Substitutions in a minibinder against a YbaB/EbfC family protein

The target was a YbaB/EbfC family nucleoid-associated protein from Dactylosporangium.

Target sequence: MDPDRIVEDALRQMRAVEDFQRRSAAMVGRGEALGGLVTAEARGDGGLSAITIDPRAMRSSSQEIGEATLAAARAAIEDLQQQTMAAMQEVVGGEVMDALTGKADPTKLMAEAEQKFRMSADDALAEIDKLRRQGGF

Starting binder sequence: LNEYRDALLSLIDILEAVKEYRKKNGDDDDDIDDIEKLISILKKQIAELSDMMILSVLRNFYKNFQ

A model of the two together, with the target as the first chain:
Amino acid sequence: MDPDRIVEDALRQMRAVEDFQRRSAAMVGRGEALGGLVTAEARGDGGLSAITIDPRAMRSSSQEIGEATLAAARAAIEDLQQQTMAAMQEVVGGEVMDALTGKADPTKLMAEAEQKFRMSADDALAEIDKLRRQGGF
Amino acid sequence: LNEYRDALLSLIDILEAVKEYRKKNGDDDDDIDDIEKLISILKKQIAELSDMMILSVLRNFYKNFQ
């Protein structure tokens, strides 16, 4: 539509995506098990980053502690996933939302975007050639 | 992607300046229109980069949480 608005909107969107990437890398998911005596943290930039076992958990068998650790870790990863999804929904447009909900194929969408970019690059080169023949620059 | 975006923005700025200089010197409207067409194509490419950046984020999400 308006070329200046198109650039403005695109630059705003790129900044929003960059902000999302920073927020996502700083996100922490948390999970707990064994009544809160075992907790886990999962980080957006590094997977599971902490397991904390309260000394009171030592009344439990080693097998119970192992099972609680796995449960806390799974909960932390699920919590991180929910936070990341919520943040992504704030940033992405309808076609990406359709892909997130299974209505569209993200690989197909990427291929279409790459083809559009290649075609517009070819158009730019043709226009540059035209200007060069005219002695424009 | 960030370097290509910055290069496109720089080229657009240069072409806008060349366009204004030629308008000031009374250059032919056909030459001005050709510069404007190239600027429009480059602005479209900025939008296309934004689309690819968003889709790249989606692809990373599926990798991390599949």
């Amino acid at each position: 539509m308006d070329p200046d608005r198109i650039v403005e909107d695109a630059l705003r969107q790129m900044r929003a995506v960059e902000d999302f990437q920073r927020r996502s890398a700083a996100m922490v998911g948390r999970g707990e098990a064994l009544g809160g005596l075992v907790t886990a943290e999962a980080r957006g930039d590094g997977g599971l980053s902490a397991i904390t076992i309260d000394p009171r958990a030592m009344r439990s068998s080693s097998q119970e502690i192992g099972e609680a650790t796995l449960a806390a870790a799974r909960a932390a990863i699920e919590d991180l996933q929910q936070q990341t999804m919520a943040a992504m929904q704030e940033v992405v447009g309808g076609e990406v939302m359709d892909a997130l909900t299974g209505k569209a194929d993200p690989t197909k969408l990427m291929a279409e975007a790459e083809q559009k970019f290649r075609m517009s690059a070819d158009d730019a080169l043709a226009e540059i050639d035209k200007l060069r023949r005219q002695g424009g620059f | 992607l960030n370097e290509y975006r910055d290069a496109l923005l720089s080229l657009i700025d240069i072409l806008e300046a060349v366009k204004e200089y030629r308008k000031k010197n009374g250059d032919d409207d056909d030459d001005i229109d050709d510069i404007e067409k190239l600027i429009s194509i480059l602005k479209k490419q900025i939008a296309e980069l934004s689309d690819m950046m968003i889709l790249s984020v989606l692809r990373n999400f599926y990798k991390n949480f599949q």

All structures and changes in binding reported here were predicted, and none was measured.

The first variant, S40L/M53D, was predicted to bind far more weakly than the starting design, which remained the template, the design on which further substitutions were made. Binder M53, in the second helix, had rested against target M14, V17 and E18, while binder S40 had no consistent partner. The variant could not be placed reliably on the target. An aspartate beside two nonpolar side chains and a glutamate was a plausible cause, although S40L was not tested separately.

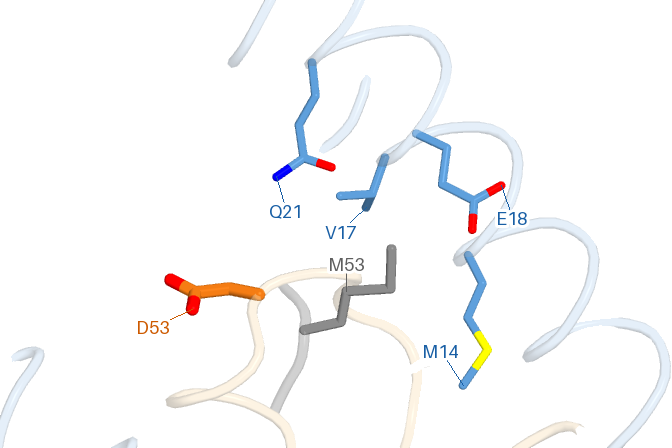
M53D overlaid on the template's pose near target M14, V17 and E18, with the old side chain gray, the new one orange and target residues blue. In every panel, a dashed line is a polar contact in that particular model; the description keeps to bonds found in a majority of the models.

R5L/L55N greatly underperformed the template in silico. Binder R5, in the first helix, had lain along target L11 and M14 and formed a salt bridge with E18, and binder L55 had met target L109 and M110. No trustworthy complex emerged. Leucine cannot form that salt bridge, and asparagine is a poor partner for a nonpolar patch, so either substitution could have been responsible.

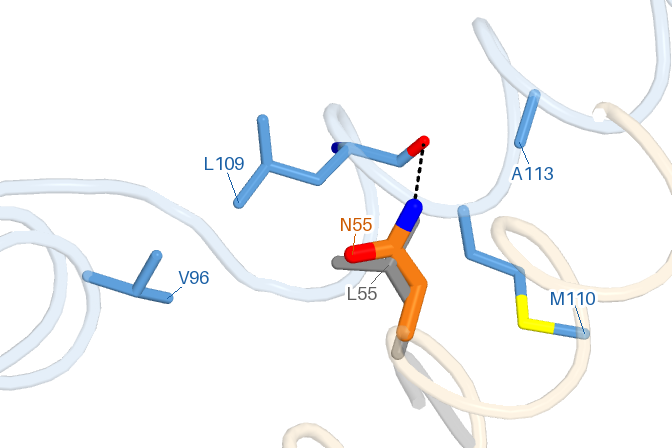
Binder L55N with target V96, L109, M110 and A113.

With R5H/L58Y, predicted affinity was much lower. Binder L58 had sat among target V96, L100 and P106, and the model found no dependable placement for the variant. Tyrosine may have been too bulky or polar for that aliphatic site, while the shorter, mostly neutral histidine probably could not replace the arginine's pairing with target E18.

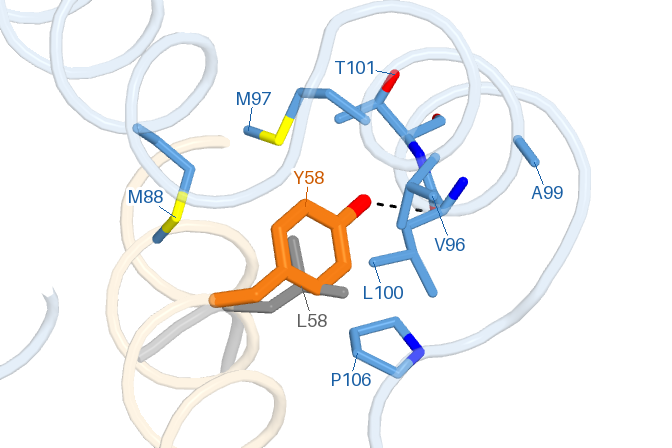
Binder L58Y with target V96, A99, L100 and P106.

L38F/E48Q was far less likely to bind, by the model. Binder L38 had nestled among target A124, E127, I128, L131 and F137. Binder E48 had contacted target K116 and F117 and hydrogen-bonded to S120. The variant's binding mode was uncertain, leaving two possible explanations: a rigid ring fitted the leucine's site poorly, or the negative charge near target K116 had been useful.

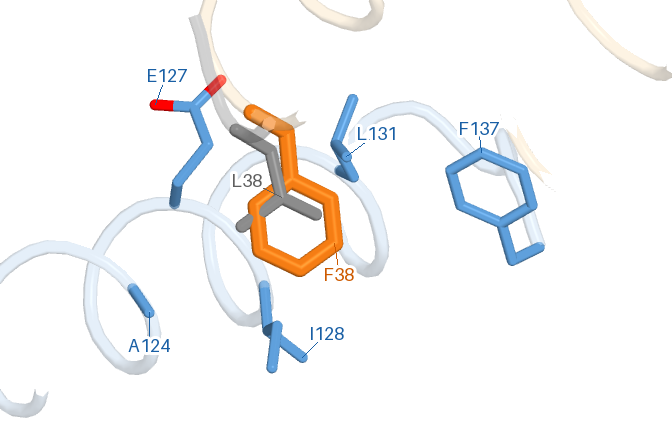
Binder L38F among target A124, E127, I128, L131 and F137.

I41F/L55A was predicted to diminish binding sharply. Binder I41 had lain against target S120, D123 and A124, and the variant gave no reliable structure for comparison. Phenylalanine may have crowded the target helix there, while alanine at binder position 55 would have offered little surface to target L109 and M110.

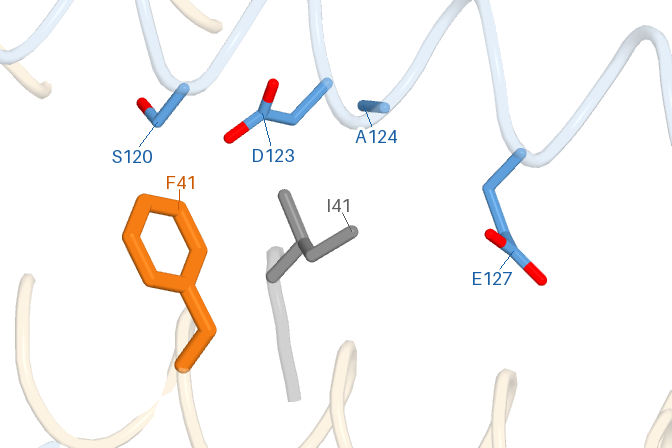
Binder I41F overlaid on the template's pose beside target S120, D123, A124 and E127.

A47I/M52I left predicted affinity about the same and was not kept. Binder A47 had only grazed target I6 and A10, whereas I47 reached I6 and V7. Binder I52 retained the methionine's partners, target M110, A113, E114 and F117. Other contacts came and went, including a loss of those from binder F65 to target L80 and T84, so gains and losses may have cancelled.

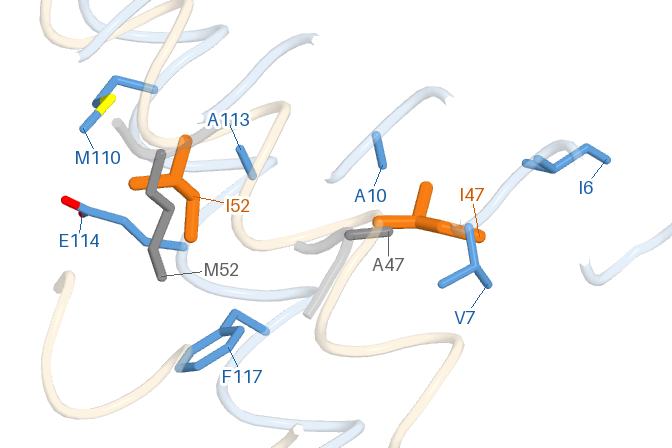
Binder A47I and M52I with target I6, V7, M110, A113 and F117.

I35W/L38H underperformed by a wide margin in silico. Binder I35 had made only glancing contact with target L131, and the variant had no well-defined position on the target. Histidine put a polar ring into the largely nonpolar site of binder L38. Both ring replacements at 38 had thus accompanied large losses, suggesting a preference for leucine, but the bulky tryptophan could also have interfered.

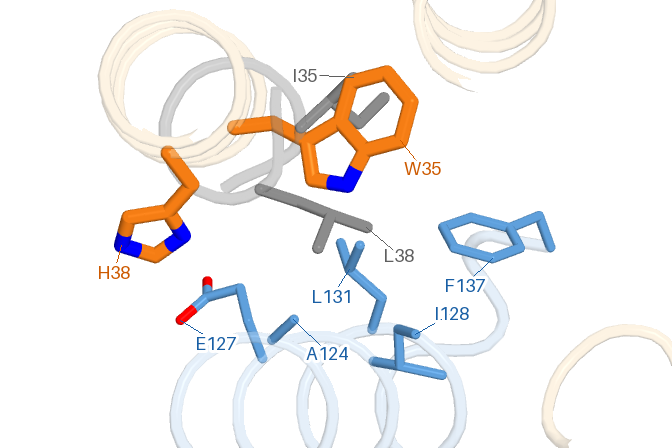
Binder I35W and L38H overlaid on the template's pose near target A124, I128, L131 and F137.

L49A/F65L was predicted to bind more weakly. In the template, binder L49 had touched target F117, and binder F65 had covered target L80, Q81 and T84. The variant docked differently, with A49 lacking a stable partner and L65 meeting target M1. Shrinking two widely separated hydrophobic side chains may have left too little to hold the original arrangement.

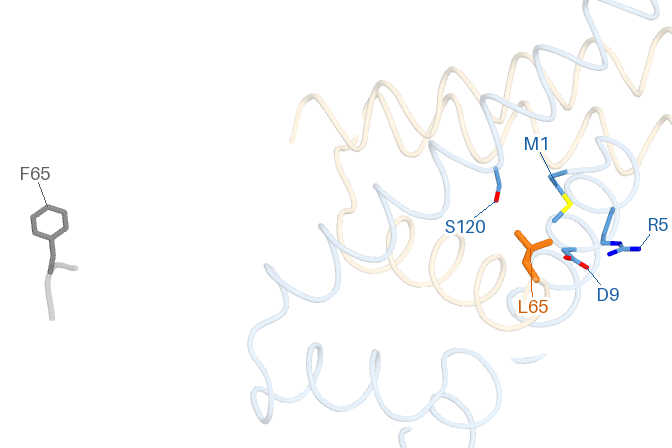
Binder F65L, with the template overlaid on the variant's pose, near target M1, R5, D9 and S120.

I54V was predicted to boost binding, and this variant became the template. Valine kept the isoleucine's partners, target Q13, V92 and V96, despite being one carbon smaller. Nearby, binder S50 gained hydrogen bonds to target Q13 and the backbone of A10, and binder L49 reached target M14, although binder M53 lost touch with target E18. The smaller branched side chain may have let this stretch of helix settle more closely against the target.

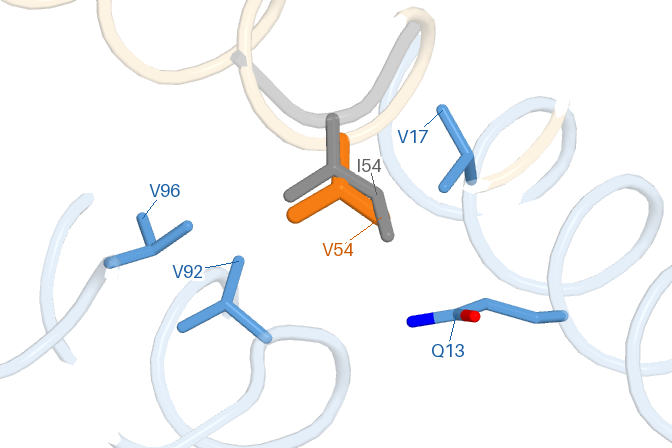
Binder I54V with target Q13, V17, V92 and V96.

V57L/F61Y outperformed that template in silico, and both substitutions were carried forward alongside I54V. Binder V57 had contacted target F20 and M88, whereas the longer leucine met V17, F20 and Q21. Binder Y61 preserved the ring's contacts with target Q81, T84, M85, M88 and L100 and added a hydrogen bond to Q81. Tyrosine seemed suited to a hydrophobic site with a polar edge. Binder L58 and R59 also picked up target M110, and the gain could not be assigned to either substitution alone.

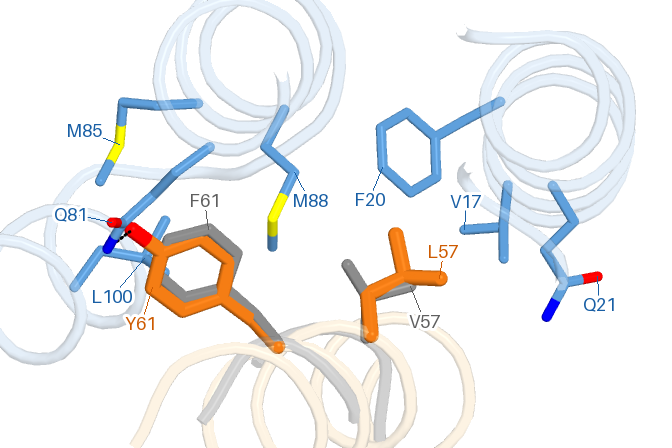
Binder V57L and F61Y with target V17, F20, Q21, Q81, M85, M88 and L100.

For D31A/F65L, predicted affinity was far lower than for the new template. Binder D31 had only brushed target L131 and Q134, but binder F65 had been seated against target I77, L80, Q81 and T84. Neither replacement held a lasting contact, and binder Y61 lost its hydrogen bond to target Q81. Together with the earlier F65L variant, this suggested that leucine could not fill the ring's site, though F65L was never tested alone.

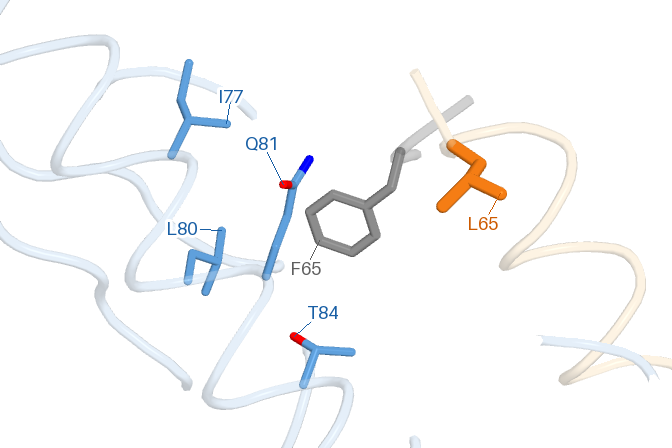
Binder F65L with target I77, L80, Q81 and T84.

A47V/M52I performed about as well as the template in silico and was set aside. Binder V47 made fuller contact with target I6 than alanine had. Binder M52 touched only target F117 in this template, and I52 added A113. Binder L58 and R59 both lost target M110, which may have offset those additions.

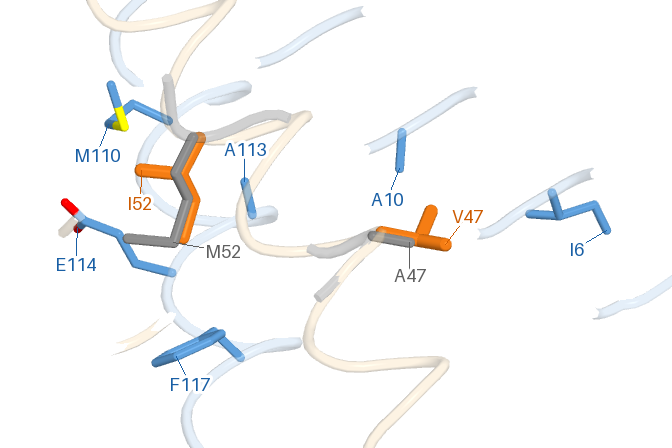
Binder A47V and M52I with target I6, A10, M110, A113 and F117.

L49F was less likely to bind, by the model. Phenylalanine met the same target residues as leucine, M14 and F117, so its own contacts did not explain the decline. One helical turn away, binder Q45 lost its hydrogen bond to target S120, perhaps because the larger ring shifted the helices relative to each other.

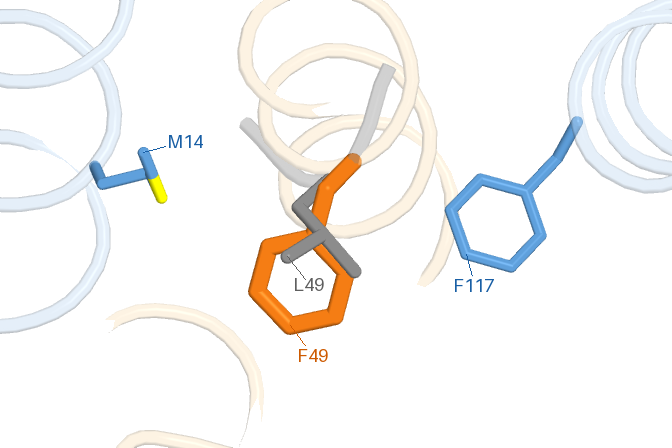
Binder L49F with target M14 and F117.

L58Y/R59F was predicted to bind much more weakly. Binder L58 had engaged target V96, A99, L100, P106 and M110, of which tyrosine retained only L100. At binder position 59, phenylalanine exchanged the arginine's contact with target M110 for P106 and T107. Binder V54 also lost target V96, and the hydrogen bond from binder Y61 to target Q81 disappeared. A poorly fitting ring at 58 would account for both L58Y variants, although each carried a second substitution.

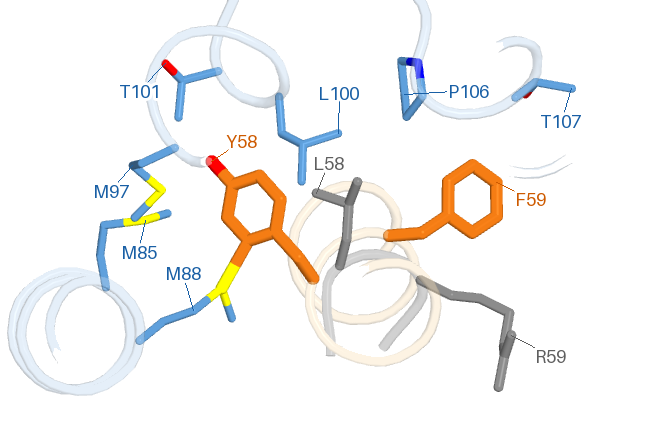
Binder L58Y and R59F with target M97, L100, P106 and T107.

A47V on its own made no appreciable difference to predicted binding, and the template was retained. Valine again leaned on target I6, where alanine had scarcely reached I6 and A10, and nothing changed elsewhere. Extra hydrophobic contact at this spot appeared to be tolerated but worth little.

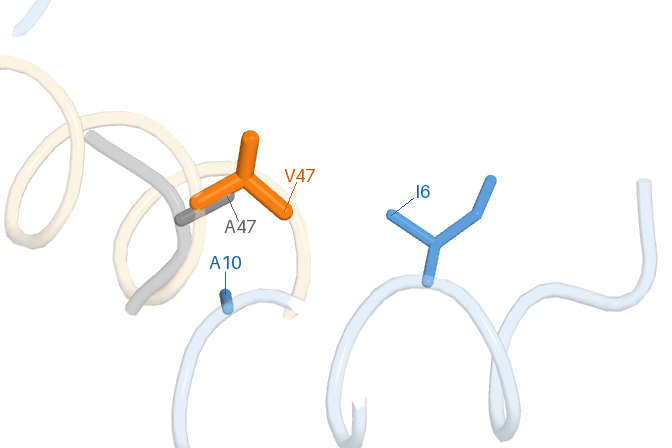
Binder A47V beside target I6 and A10.

R59E/Y61A was predicted to diminish binding greatly. Binder E59 still touched target M110 despite the reversed charge. Binder A61 kept only target M88, giving up the tyrosine's hydrogen bond to Q81 and its contacts with T84, M85 and L100. Hydrogen bonds from binder Q45 to target S120 and from binder Y62 to the target A99 backbone also went. Removal of the ring was the likelier cause, though an effect of the glutamate could not be excluded.

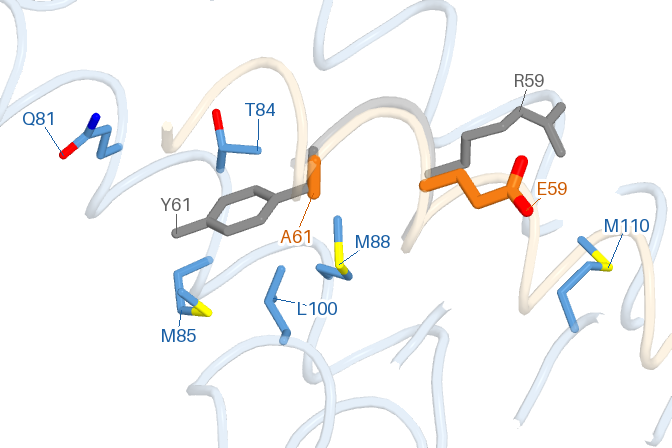
Binder R59E and Y61A with target Q81, T84, M85, M88, L100 and M110.

With L58A, predicted affinity was lower than the template's. Alanine reached target L100 but left V96, A99, P106 and M110 behind, and binder Y61 came away from target Q81. This single substitution showed that the leucine itself mattered in the model. Because both alanine and tyrosine lost most of its contacts, the site seemed to select for shape as well as size.

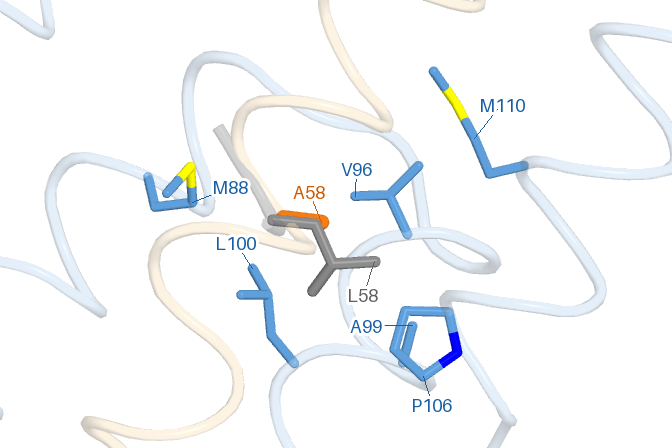
Binder L58A with target V96, A99, L100, P106 and M110.

The best design overall was I54V/V57L/F61Y. It was predicted to bind far more tightly than the starting design, and its interface was modelled with confidence.

Final binder sequence: LNEYRDALLSLIDILEAVKEYRKKNGDDDDDIDDIEKLISILKKQIAELSDMMVLSLLRNYYKNFQ

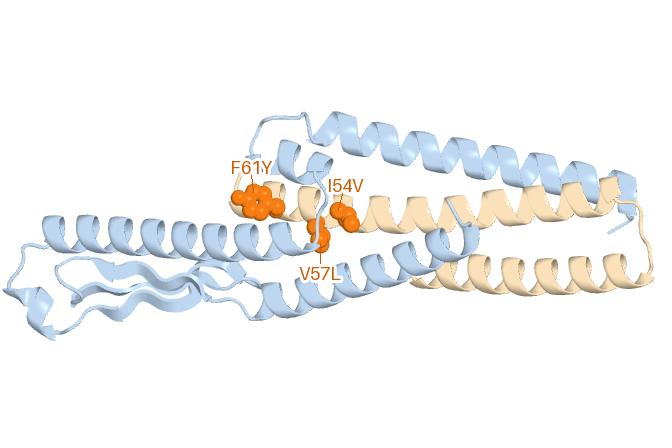
The final complex, with the target pale blue, the binder pale orange and the side chains of I54V, V57L and F61Y as orange spheres.

For this target, the predictions favored a long binder helix with a closely fitted hydrophobic face. Toward its C-terminal end, that meant the compact V54 against target Q13, V92 and V96, and L58 in the site lined by target V96, L100 and P106, both supported by single substitutions. Paired substitutions pointed to L57 against target V17 and F20, an aromatic ring at binder position 61 able to hydrogen-bond to target Q81, and F65 against target I77, L80 and T84. They also suggested keeping binder L38, M53 and L55 nonpolar and near their original size, while leucine was preferred to phenylalanine at 49. Polar contacts completed the modelled interface but were not tested individually, among them salt bridges from binder D34, K37 and K43 to target K130, E127 and D4, respectively, and hydrogen bonds from binder Q45 and E48 to target S120.

The predictions disfavored variants that put polar or charged groups at binder positions 38, 53 or 55, introduced rings at 38, 41, 49 or 58, trimmed the side chains at 49, 55, 58, 61 or 65, or replaced binder R5, although most of that evidence came from paired substitutions. Added bulk at 47, with or without isoleucine at 52, brought no benefit. The predicted gains came from small changes in side chains already at the interface, which preserved their hydrophobic contact and were accompanied by new hydrogen bonds.